The target is an ArsR family transcriptional regulator from Candidatus Kryptonia: MPKLKVSKVAKALSDETRCKIFELIARSKEISCKEITEKIGLRQPTISHHLKTLQESGLVNVRKEGQFHYFSVNKEVVENFANYLLKFTN

The starting binder is a nanobody, numbered sequentially along its chain: QVQLVESGGGLVQAGGSLRLSCGASGTTISDMTMGWYRQASGKQRELVASITSYGSTRYADSVKGRFTISRDNAKNTVYLQMNSLKPEDTAVYYCKAFDVEDGEFVSYWGQGTQVTVSS

Predicted structure:
């Protein structure tokens, strides 16, 4: 497993727009950058930048099919981050 | 180094029970979050149950009321009691140990044990 910093995951979710993009990806089994752009309503270069940040944090996976990129949630990273936070609720 | 070893899998008829065990070596699990995951053929691995170091548990909706996760820190072992098994529970079951060390996620995985539920 790649070693990920807790702070990098937290930073990826520190932007309101990036949270909305993440939530959209999470509700989808798999979703393309084009579909994300259409639903969020920002320019594609802005969406692509947010997706790169989410990918580099480990929160999302990318699958390439030709020139198309499809995004999905990395469930393990999400579970790890949630479990980390839960340790502090006692 | 750290090793997690699952045992207790096998073939069982629908409605039956199995108890999975995961023994840890090379680390102490008392401060770690432990979990059971499963992966059916051709599907992504999914969380089945988890238990924090403080004993708080979580379960997938599909197993609530049928499966129970528990831990025995003195034996460095975590368990999954599986009752009222259904064919849909057929999968390889993996044990996971999770913590954060120096601000980094640390996870260890077992090699898995096959559970097959026949109708």
């Amino acid at each position: 497993m790649p070693k990920l910093k807790v702070s990098k995951v937290a930073k990826a979710l520190s932007d309101e727009t990036r949270c909305k993009i993440f939530e959209l990806i999470a509700r989808s089994k798999e979703i393309s950058c084009k579909e994300i752009t259409e639903k969020i309503g920002l320019r594609q270069p802005t969406i692509s930048h947010h997706l790169k940040t989410l990918q580099e944090s480990g929160l999302v996976n990318v699958r390439k099919e030709g020139q198309f990129h499809y995004f999905s949630v990395n469930k393990e990273v999400v579970e790890n981050f949630a479990n980390y936070l839960l340790k502090f609720t006692n | 180094q750290v090793q997690l070893v699952e045992s207790g899998g096998g073939l069982v008829q629908a409605g039956g029970s199995l108890r999975l065990s995961c023994g840890a070596s090379g680390t102490t699990i008392s401060d770690m979050t432990m979990g059971w995951y499963r992966q059916a053929s051709g599907k992504q691995r999914e969380l089945v149950a988890s238990i924090t170091s403080y004993g708080s548990t979580r379960y997938a909706d599909s197993v609530k009321g049928r499966f129970t996760i528990s831990r025995d820190n003195a034996k460095n072992t975590v368990y999954l009691q599986m009752n009222s098994l259904k064919p849909e529970d057929t999968a390889v079951y993996y044990c996971k140990a999770f913590d954060v060390e120096d601000g980094e996620f640390v996870s260890y995985w077992g090699q898995g044990t096959q559970v097959t539920v026949s109708s």

The site joins the target's N-terminal stretch (Lys3 to Val9) with its C-terminal helix and tail (Glu76 to Asn90). The binder's CDR3 loop initially contacts both, while CDR1 and CDR2 meet the C-terminal part. All structures and binding changes here are computed, and none is confirmed by measurement. Each mutant is built on, and compared with, the best design so far, called the incumbent.

## Mutant 1: position 56

Asparagine goes in place of CDR2 Ser56, which has no steady target contact. With this swap, predicted binding comes out about equal to the incumbent's. Asn56 only grazes target Leu86, Thr89 and Asn90, probably too lightly to matter, and serine stays.

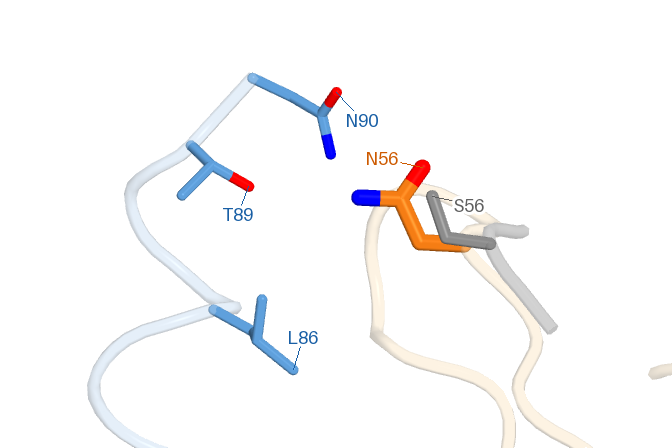
Asparagine in place of Ser56 near Leu86, Thr89 and Asn90, with the old side chain gray, the new one orange and target residues blue. These views use one predicted model apiece and draw its polar contacts as dashes; the text follows the consensus of the predictions, so the two can differ.

## Mutant 2: position 98

Methionine goes in place of CDR3 Phe98, which rests against target Asn80, Asn83 and Tyr84. When it is introduced, the modelled complex is about as tight. Met98 keeps only Asn80, and binder Phe105 loses target Val9. A new contact between binder Lys96 and target Glu76 may compensate. Phenylalanine stays.

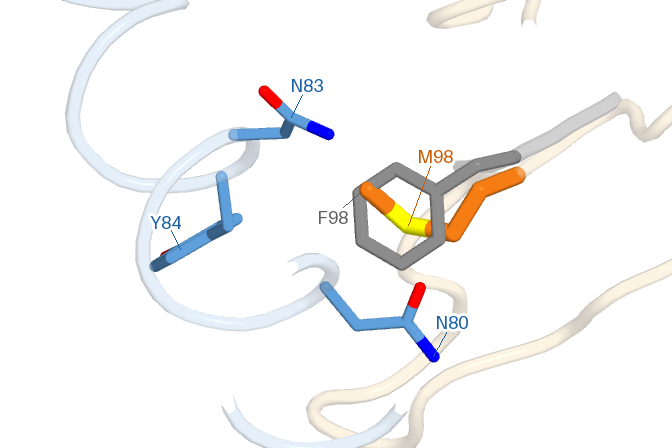
Methionine in place of Phe98, with target Asn80, Asn83 and Tyr84.

## Mutant 3: positions 52 and 54

CDR2 receives phenylalanine in place of Thr52, which has no steady contact, and arginine in place of Tyr54, which touches target Asn90. Predicted affinity rises sharply, and this mutant becomes the incumbent. Phe52 lies against target Leu86, Lys87 and Asn90, Arg54 retains Asn90, and binder Ser56 now reaches it too. The ring plausibly covers previously unused nonpolar surface, although neither swap is tested alone.

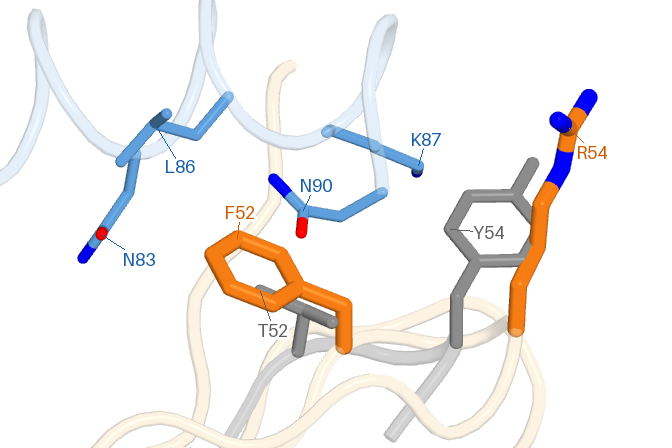
Phenylalanine in place of Thr52 and arginine in place of Tyr54, with target Asn83, Leu86, Lys87 and Asn90.

## Mutant 4: positions 100 and 105

CDR3 receives leucine in place of Val100 and proline in place of Phe105. The valine touches target Val6 and Tyr84. The phenylalanine sits among target Leu4, Val6, Val9, Asn80 and Phe81, with a backbone hydrogen bond to Leu4. The pair is expected to weaken binding greatly and is dropped. The binder shifts, Leu100 trades target Val6 for Lys87 and Phe88, and the backbone bonds from binder positions 103 and 105 disappear. Proline lacks an amide hydrogen, which may contribute.

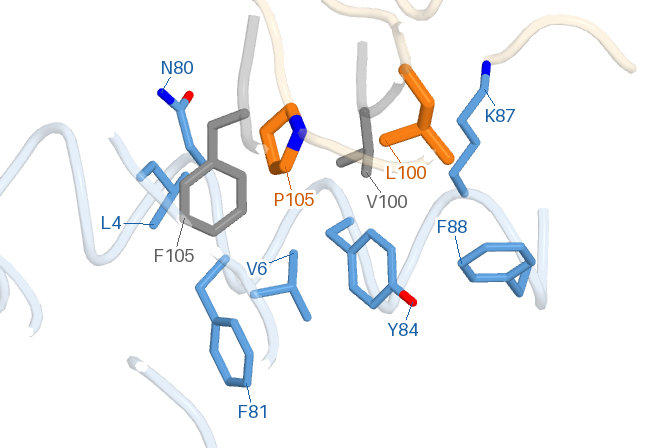
Leucine in place of Val100 and proline in place of Phe105, with target Leu4, Val6, Phe81, Tyr84 and Phe88.

## Mutant 5: position 31

Glycine goes in place of CDR1 Asp31, whose backbone hydrogen-bonds to target Lys87. Computed binding comes out essentially level with the incumbent's. Gly31 makes the same bond, suggesting that the side chain adds little. Aspartate stays.

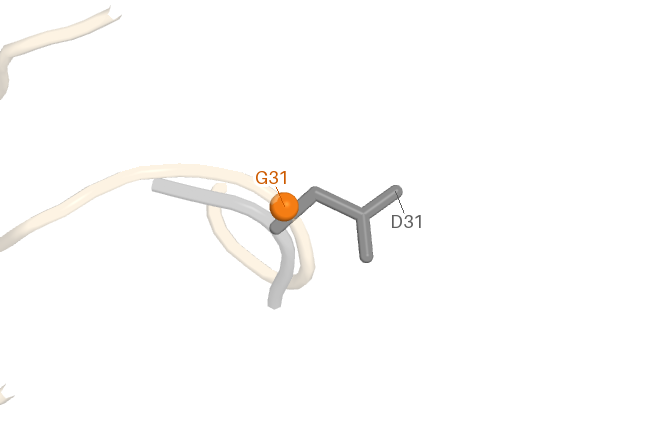
Glycine in place of Asp31, with no target residue close enough to draw.

## Mutant 6: position 58

Lysine goes in place of CDR2 Arg58, which leans on target Leu86. The predicted complex is no tighter or looser to speak of. Lys58 finds no steady partner, so the Leu86 contact seems dispensable. Arginine stays.

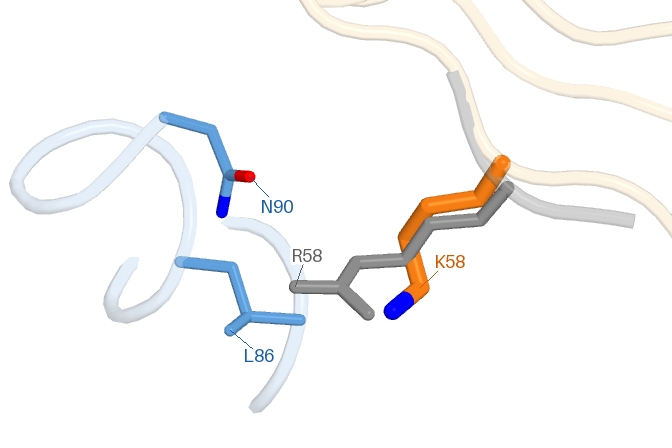
Lysine in place of Arg58, with target Leu86 and Asn90.

## Mutant 7: position 103

Threonine goes in place of CDR3 Gly103, which forms a backbone hydrogen bond with target Val6. Predicted affinity falls steeply, and glycine stays. Thr103 keeps that bond and adds one to target Lys5, so the contacts do not explain the loss. The loop may need a backbone shape that glycine adopts most easily.

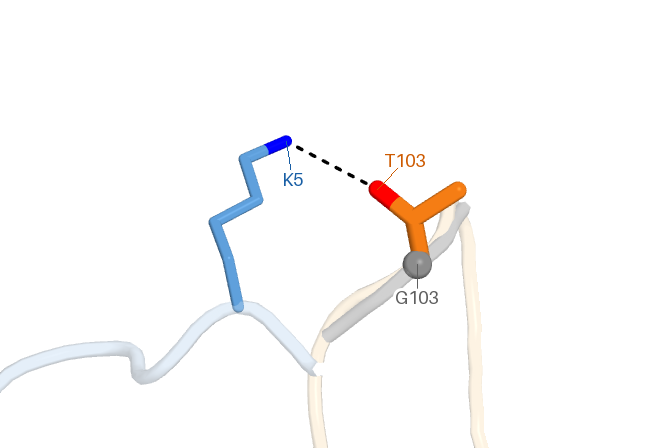
Threonine in place of Gly103, with target Lys5.

## Mutant 8: position 107

Isoleucine goes in place of CDR3 Ser107, a hydrogen-bond partner of target Asn80. The swap is expected to weaken binding and is not kept. Ile107 touches Asn80 but has no hydroxyl to offer its amide, a likely reason for the loss.

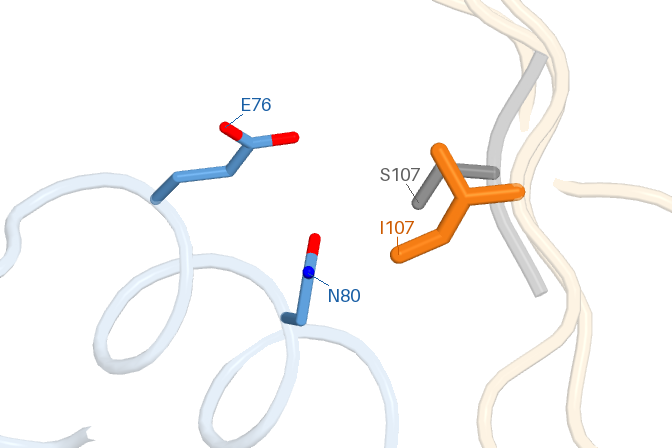
Isoleucine in place of Ser107, with target Glu76 and Asn80.

## Mutant 9: position 105

Tyrosine goes in place of Phe105, whose ring sits in the largely nonpolar patch of target Leu4, Val6, Val9 and Phe81. Modelled binding comes out far weaker, and phenylalanine stays. No reliable bound arrangement emerges, so new contacts cannot be assigned. The patch may have neither room nor a partner for the added hydroxyl.

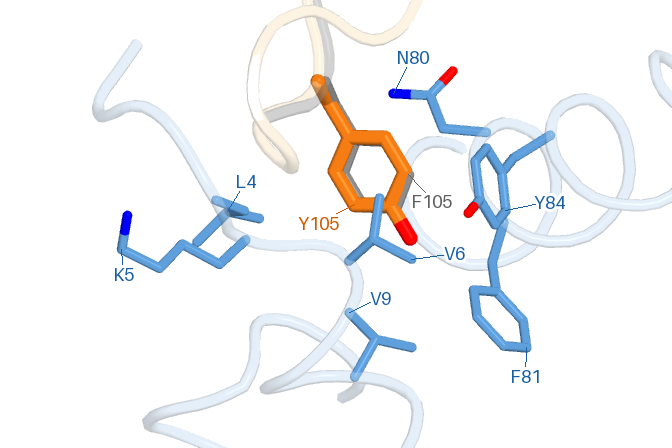
Tyrosine in place of Phe105, with target Leu4, Val6, Val9, Asn80 and Phe81.

## Mutant 10: positions 31 and 98

Serine goes in place of Asp31, backbone-bonded to target Lys87, and tryptophan in place of Phe98, which spans target Asn80, Asn83 and Tyr84. The predicted complex is much weaker, and both are dropped. Ser31 touches Lys87 without the bond, while Trp98 leaves Asn83 and Tyr84 and hydrogen-bonds to target Glu76. The binder shifts, and its Phe52 loses target Lys87 and Asn90. The larger ring may displace it, though the swaps cannot be separated.

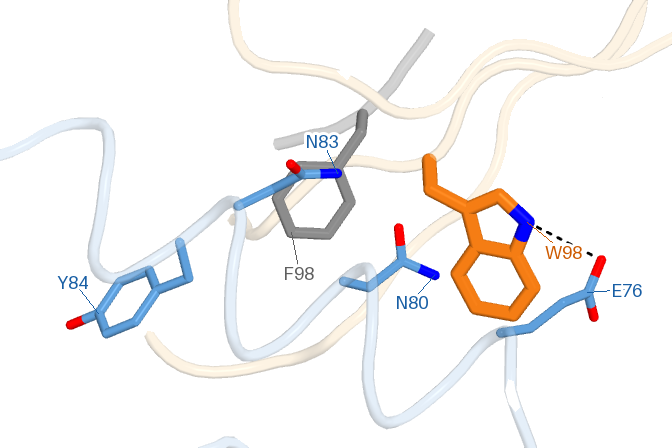
Tryptophan in place of Phe98, with target Glu76, Asn80, Asn83 and Tyr84.

## Mutant 11: position 104

Tyrosine goes in place of CDR3 Glu104, which touches target Lys3 and forms a salt bridge with Lys5. Predicted affinity rises, making this the new incumbent. Tyr104 lies along target Lys3, Leu4 and Lys5. Lysine side chains are largely hydrocarbon, and a ring against them may be worth more than an exposed ion pair.

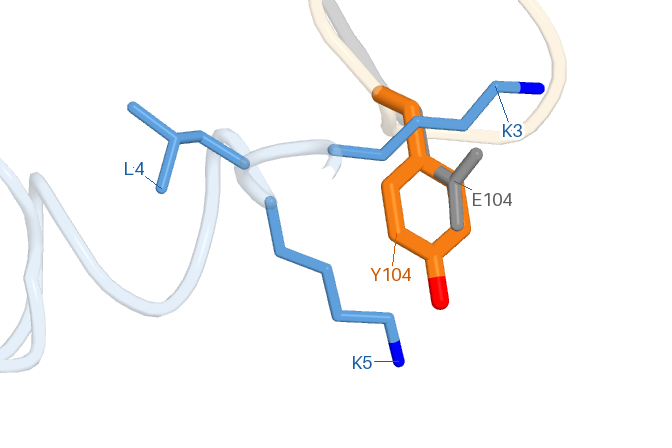
Tyrosine in place of Glu104, with target Lys3, Leu4 and Lys5.

## Mutant 12: position 56

Asparagine again goes in place of Ser56, which now touches target Asn90. The swap is expected to weaken binding, and serine stays. Asn56 makes no steady contact, and binder Phe52 also loses Asn90. The swap was neutral while Ser56 had no partner, so the remodelled CDR2 probably makes this position more demanding.

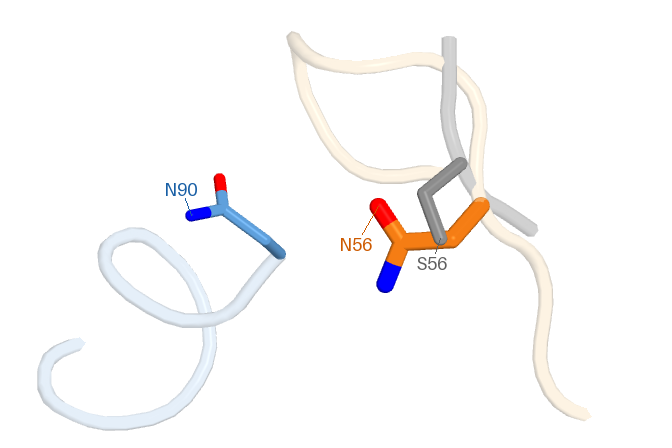
Asparagine in place of Ser56, with target Asn90.

## Mutant 13: position 33

Valine goes in place of CDR1 Thr33, which has no steady contact in the incumbent. Computed binding comes out stronger, and the mutant takes over as incumbent. Val33 and binder Phe52 both now rest on target Asn83. Exchanging a hydroxyl for a methyl at similar size probably allows closer packing against the helix.

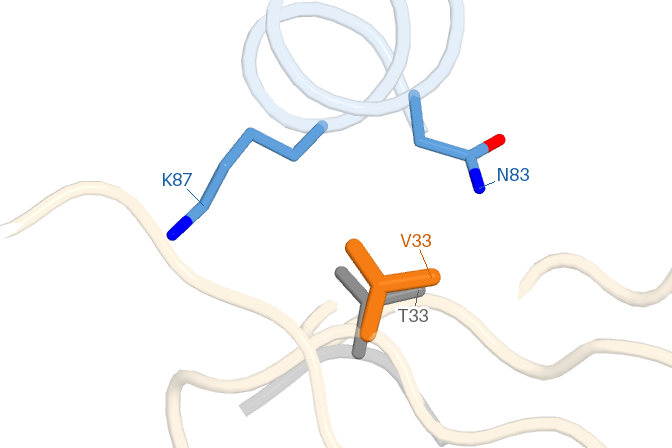
Valine in place of Thr33, with target Asn83 and Lys87.

## Mutant 14: position 98

Leucine goes in place of Phe98, still against target Asn80, Asn83 and Tyr84. The modelled complex is weaker, and phenylalanine stays. Leu98 keeps only Asn80, and binder Asp99 loses its salt bridge to target Lys87. Methionine gave up the same direct contacts without penalty, so the lost bridge or leucine's branched shape may be the difference.

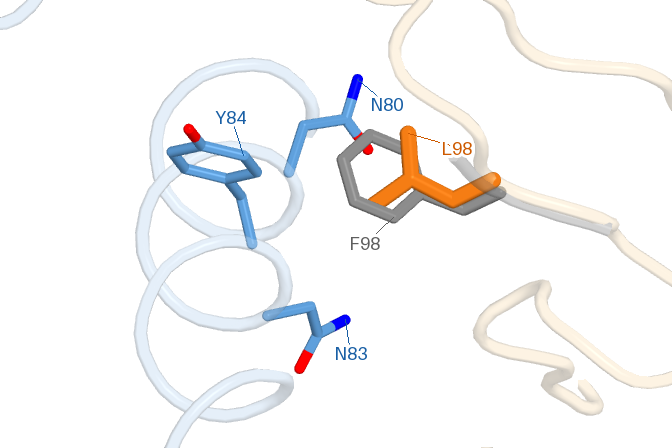
Leucine in place of Phe98, with target Asn80, Asn83 and Tyr84.

## Mutant 15: positions 99 and 105

Tyrosine goes in place of Asp99, salt-bridged to target Lys87, and asparagine in place of Phe105, the ring in the nonpolar patch. Predicted affinity falls sharply, and neither is kept. Tyr99 has no steady partner. Asn105 keeps the backbone bond to target Leu4 but loses Val9 and Phe81. Both the missing charge pair and the poorly filled patch could contribute.

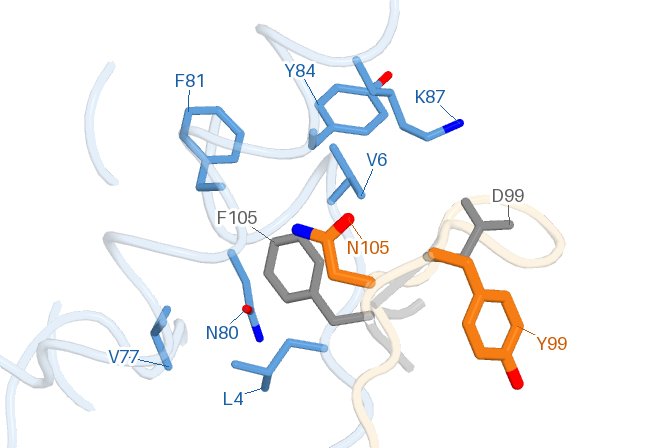
Tyrosine in place of Asp99 and asparagine in place of Phe105, with target Leu4, Val6, Asn80, Phe81 and Lys87.

## Mutant 16: positions 98 and 104

Tryptophan goes in place of Phe98, on target Asn80, Asn83 and Tyr84, and serine in place of Tyr104, on target Lys3 to Lys5. The pair is expected to weaken binding greatly and is dropped. Trp98 loses Tyr84 and hydrogen-bonds to Asn80, while binder Lys96 and Ser107 lose their bonds to that residue. Ser104 offers only a hydrogen bond to Lys5. The new bonds apparently cannot replace what is lost.

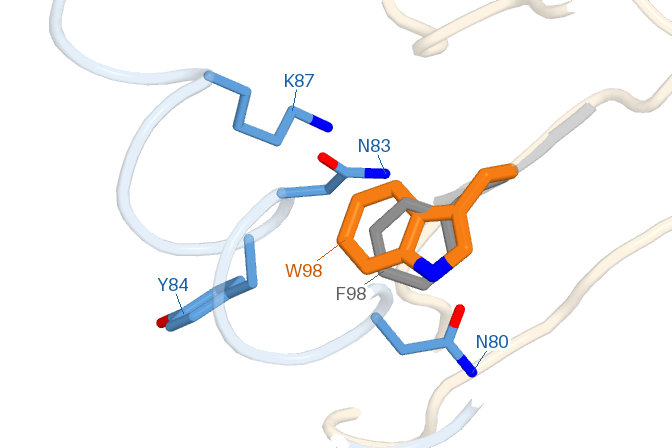
Tryptophan in place of Phe98, with target Asn80, Asn83, Tyr84 and Lys87.

## Mutant 17: positions 52 and 54

Arginine goes in place of Phe52, which covers target Asn83, Leu86, Lys87 and Asn90. Tyrosine goes in place of Arg54, which hydrogen-bonds to the backbone of target Phe88 and Asn90. Predicted binding comes out far weaker, and the incumbent stands. Arg52 keeps only Leu86, Tyr54 touches Asn90 without those bonds, and binder Ser56 and Arg58 lose their contacts. The placement of the ring and the charge thus seems to matter.

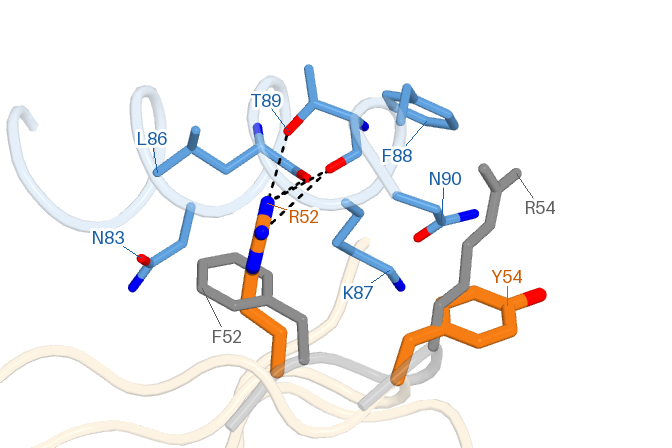
Arginine in place of Phe52 and tyrosine in place of Arg54, with target Asn83, Leu86, Lys87, Phe88 and Asn90.

## Mutant 18: positions 53 and 103

Valine goes in place of CDR2 Ser53, which skims target Lys87 and Asn90, and tyrosine in place of Gly103, backbone-bonded to target Val6. The computed complex is weaker, and both are dropped. Tyr103 keeps its bond and Val53 meets Lys87, but binder Phe52 loses Lys87 and Asn83, and binder Val33 trades Asn83 for Lys87. Disturbed packing or the loss of glycine could be responsible.

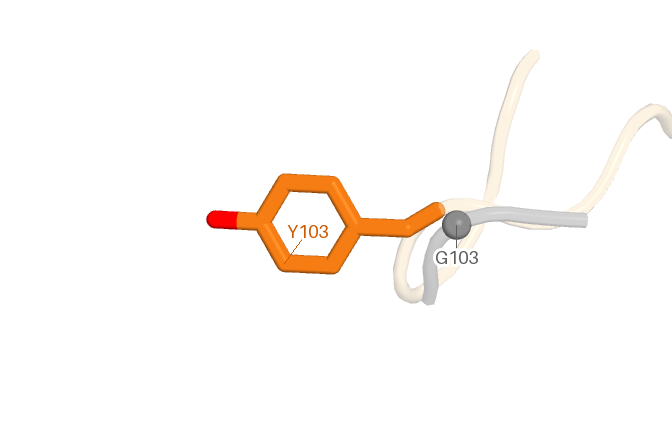
Tyrosine in place of Gly103, with no target residue close enough to draw.

## Final design

The best design is mutant 13, predicted to bind far more strongly than the start. It carries Val33, Phe52, Arg54 and Tyr104, and its modelled interface is confident.

Final sequence: QVQLVESGGGLVQAGGSLRLSCGASGTTISDMVMGWYRQASGKQRELVASIFSRGSTRYADSVKGRFTISRDNAKNTVYLQMNSLKPEDTAVYYCKAFDVEDGYFVSYWGQGTQVTVSS

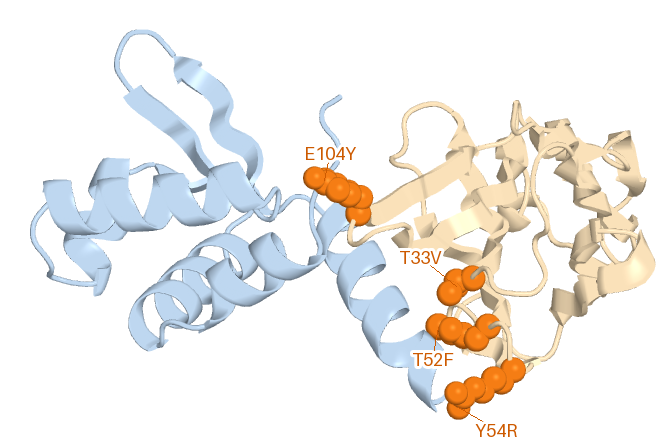
The final complex, with the target pale blue, the binder pale orange and side chains that differ from the start as orange spheres.

## What the predictions favor

At the target's N-terminal stretch, the predictions favor phenylalanine at binder position 105, among target Leu4, Val6, Val9 and Phe81. They also favor tyrosine at 104, along target Lys3 to Lys5, and glycine at 103. Backbone bonds from 103 and 105 hold this segment.

Along the C-terminal helix, they favor valine at binder position 33, phenylalanine or perhaps methionine at 98, and serine at 107 for target Asn80. Binder Asp99 pairs with target Lys87, though it is never tested alone. At the helix end, binder Phe52 and Arg54 are favored together, supported by a small serine at 56. Positions 31 and 58 tolerate glycine and lysine, respectively.

The predictions disfavor polar side chains or proline at binder position 105, added bulk at 103, leucine or tryptophan at 98, and isoleucine at 107, although several of these appear only in paired swaps. Overall, they favor well-fitted packing that preserves the existing hydrogen bonds.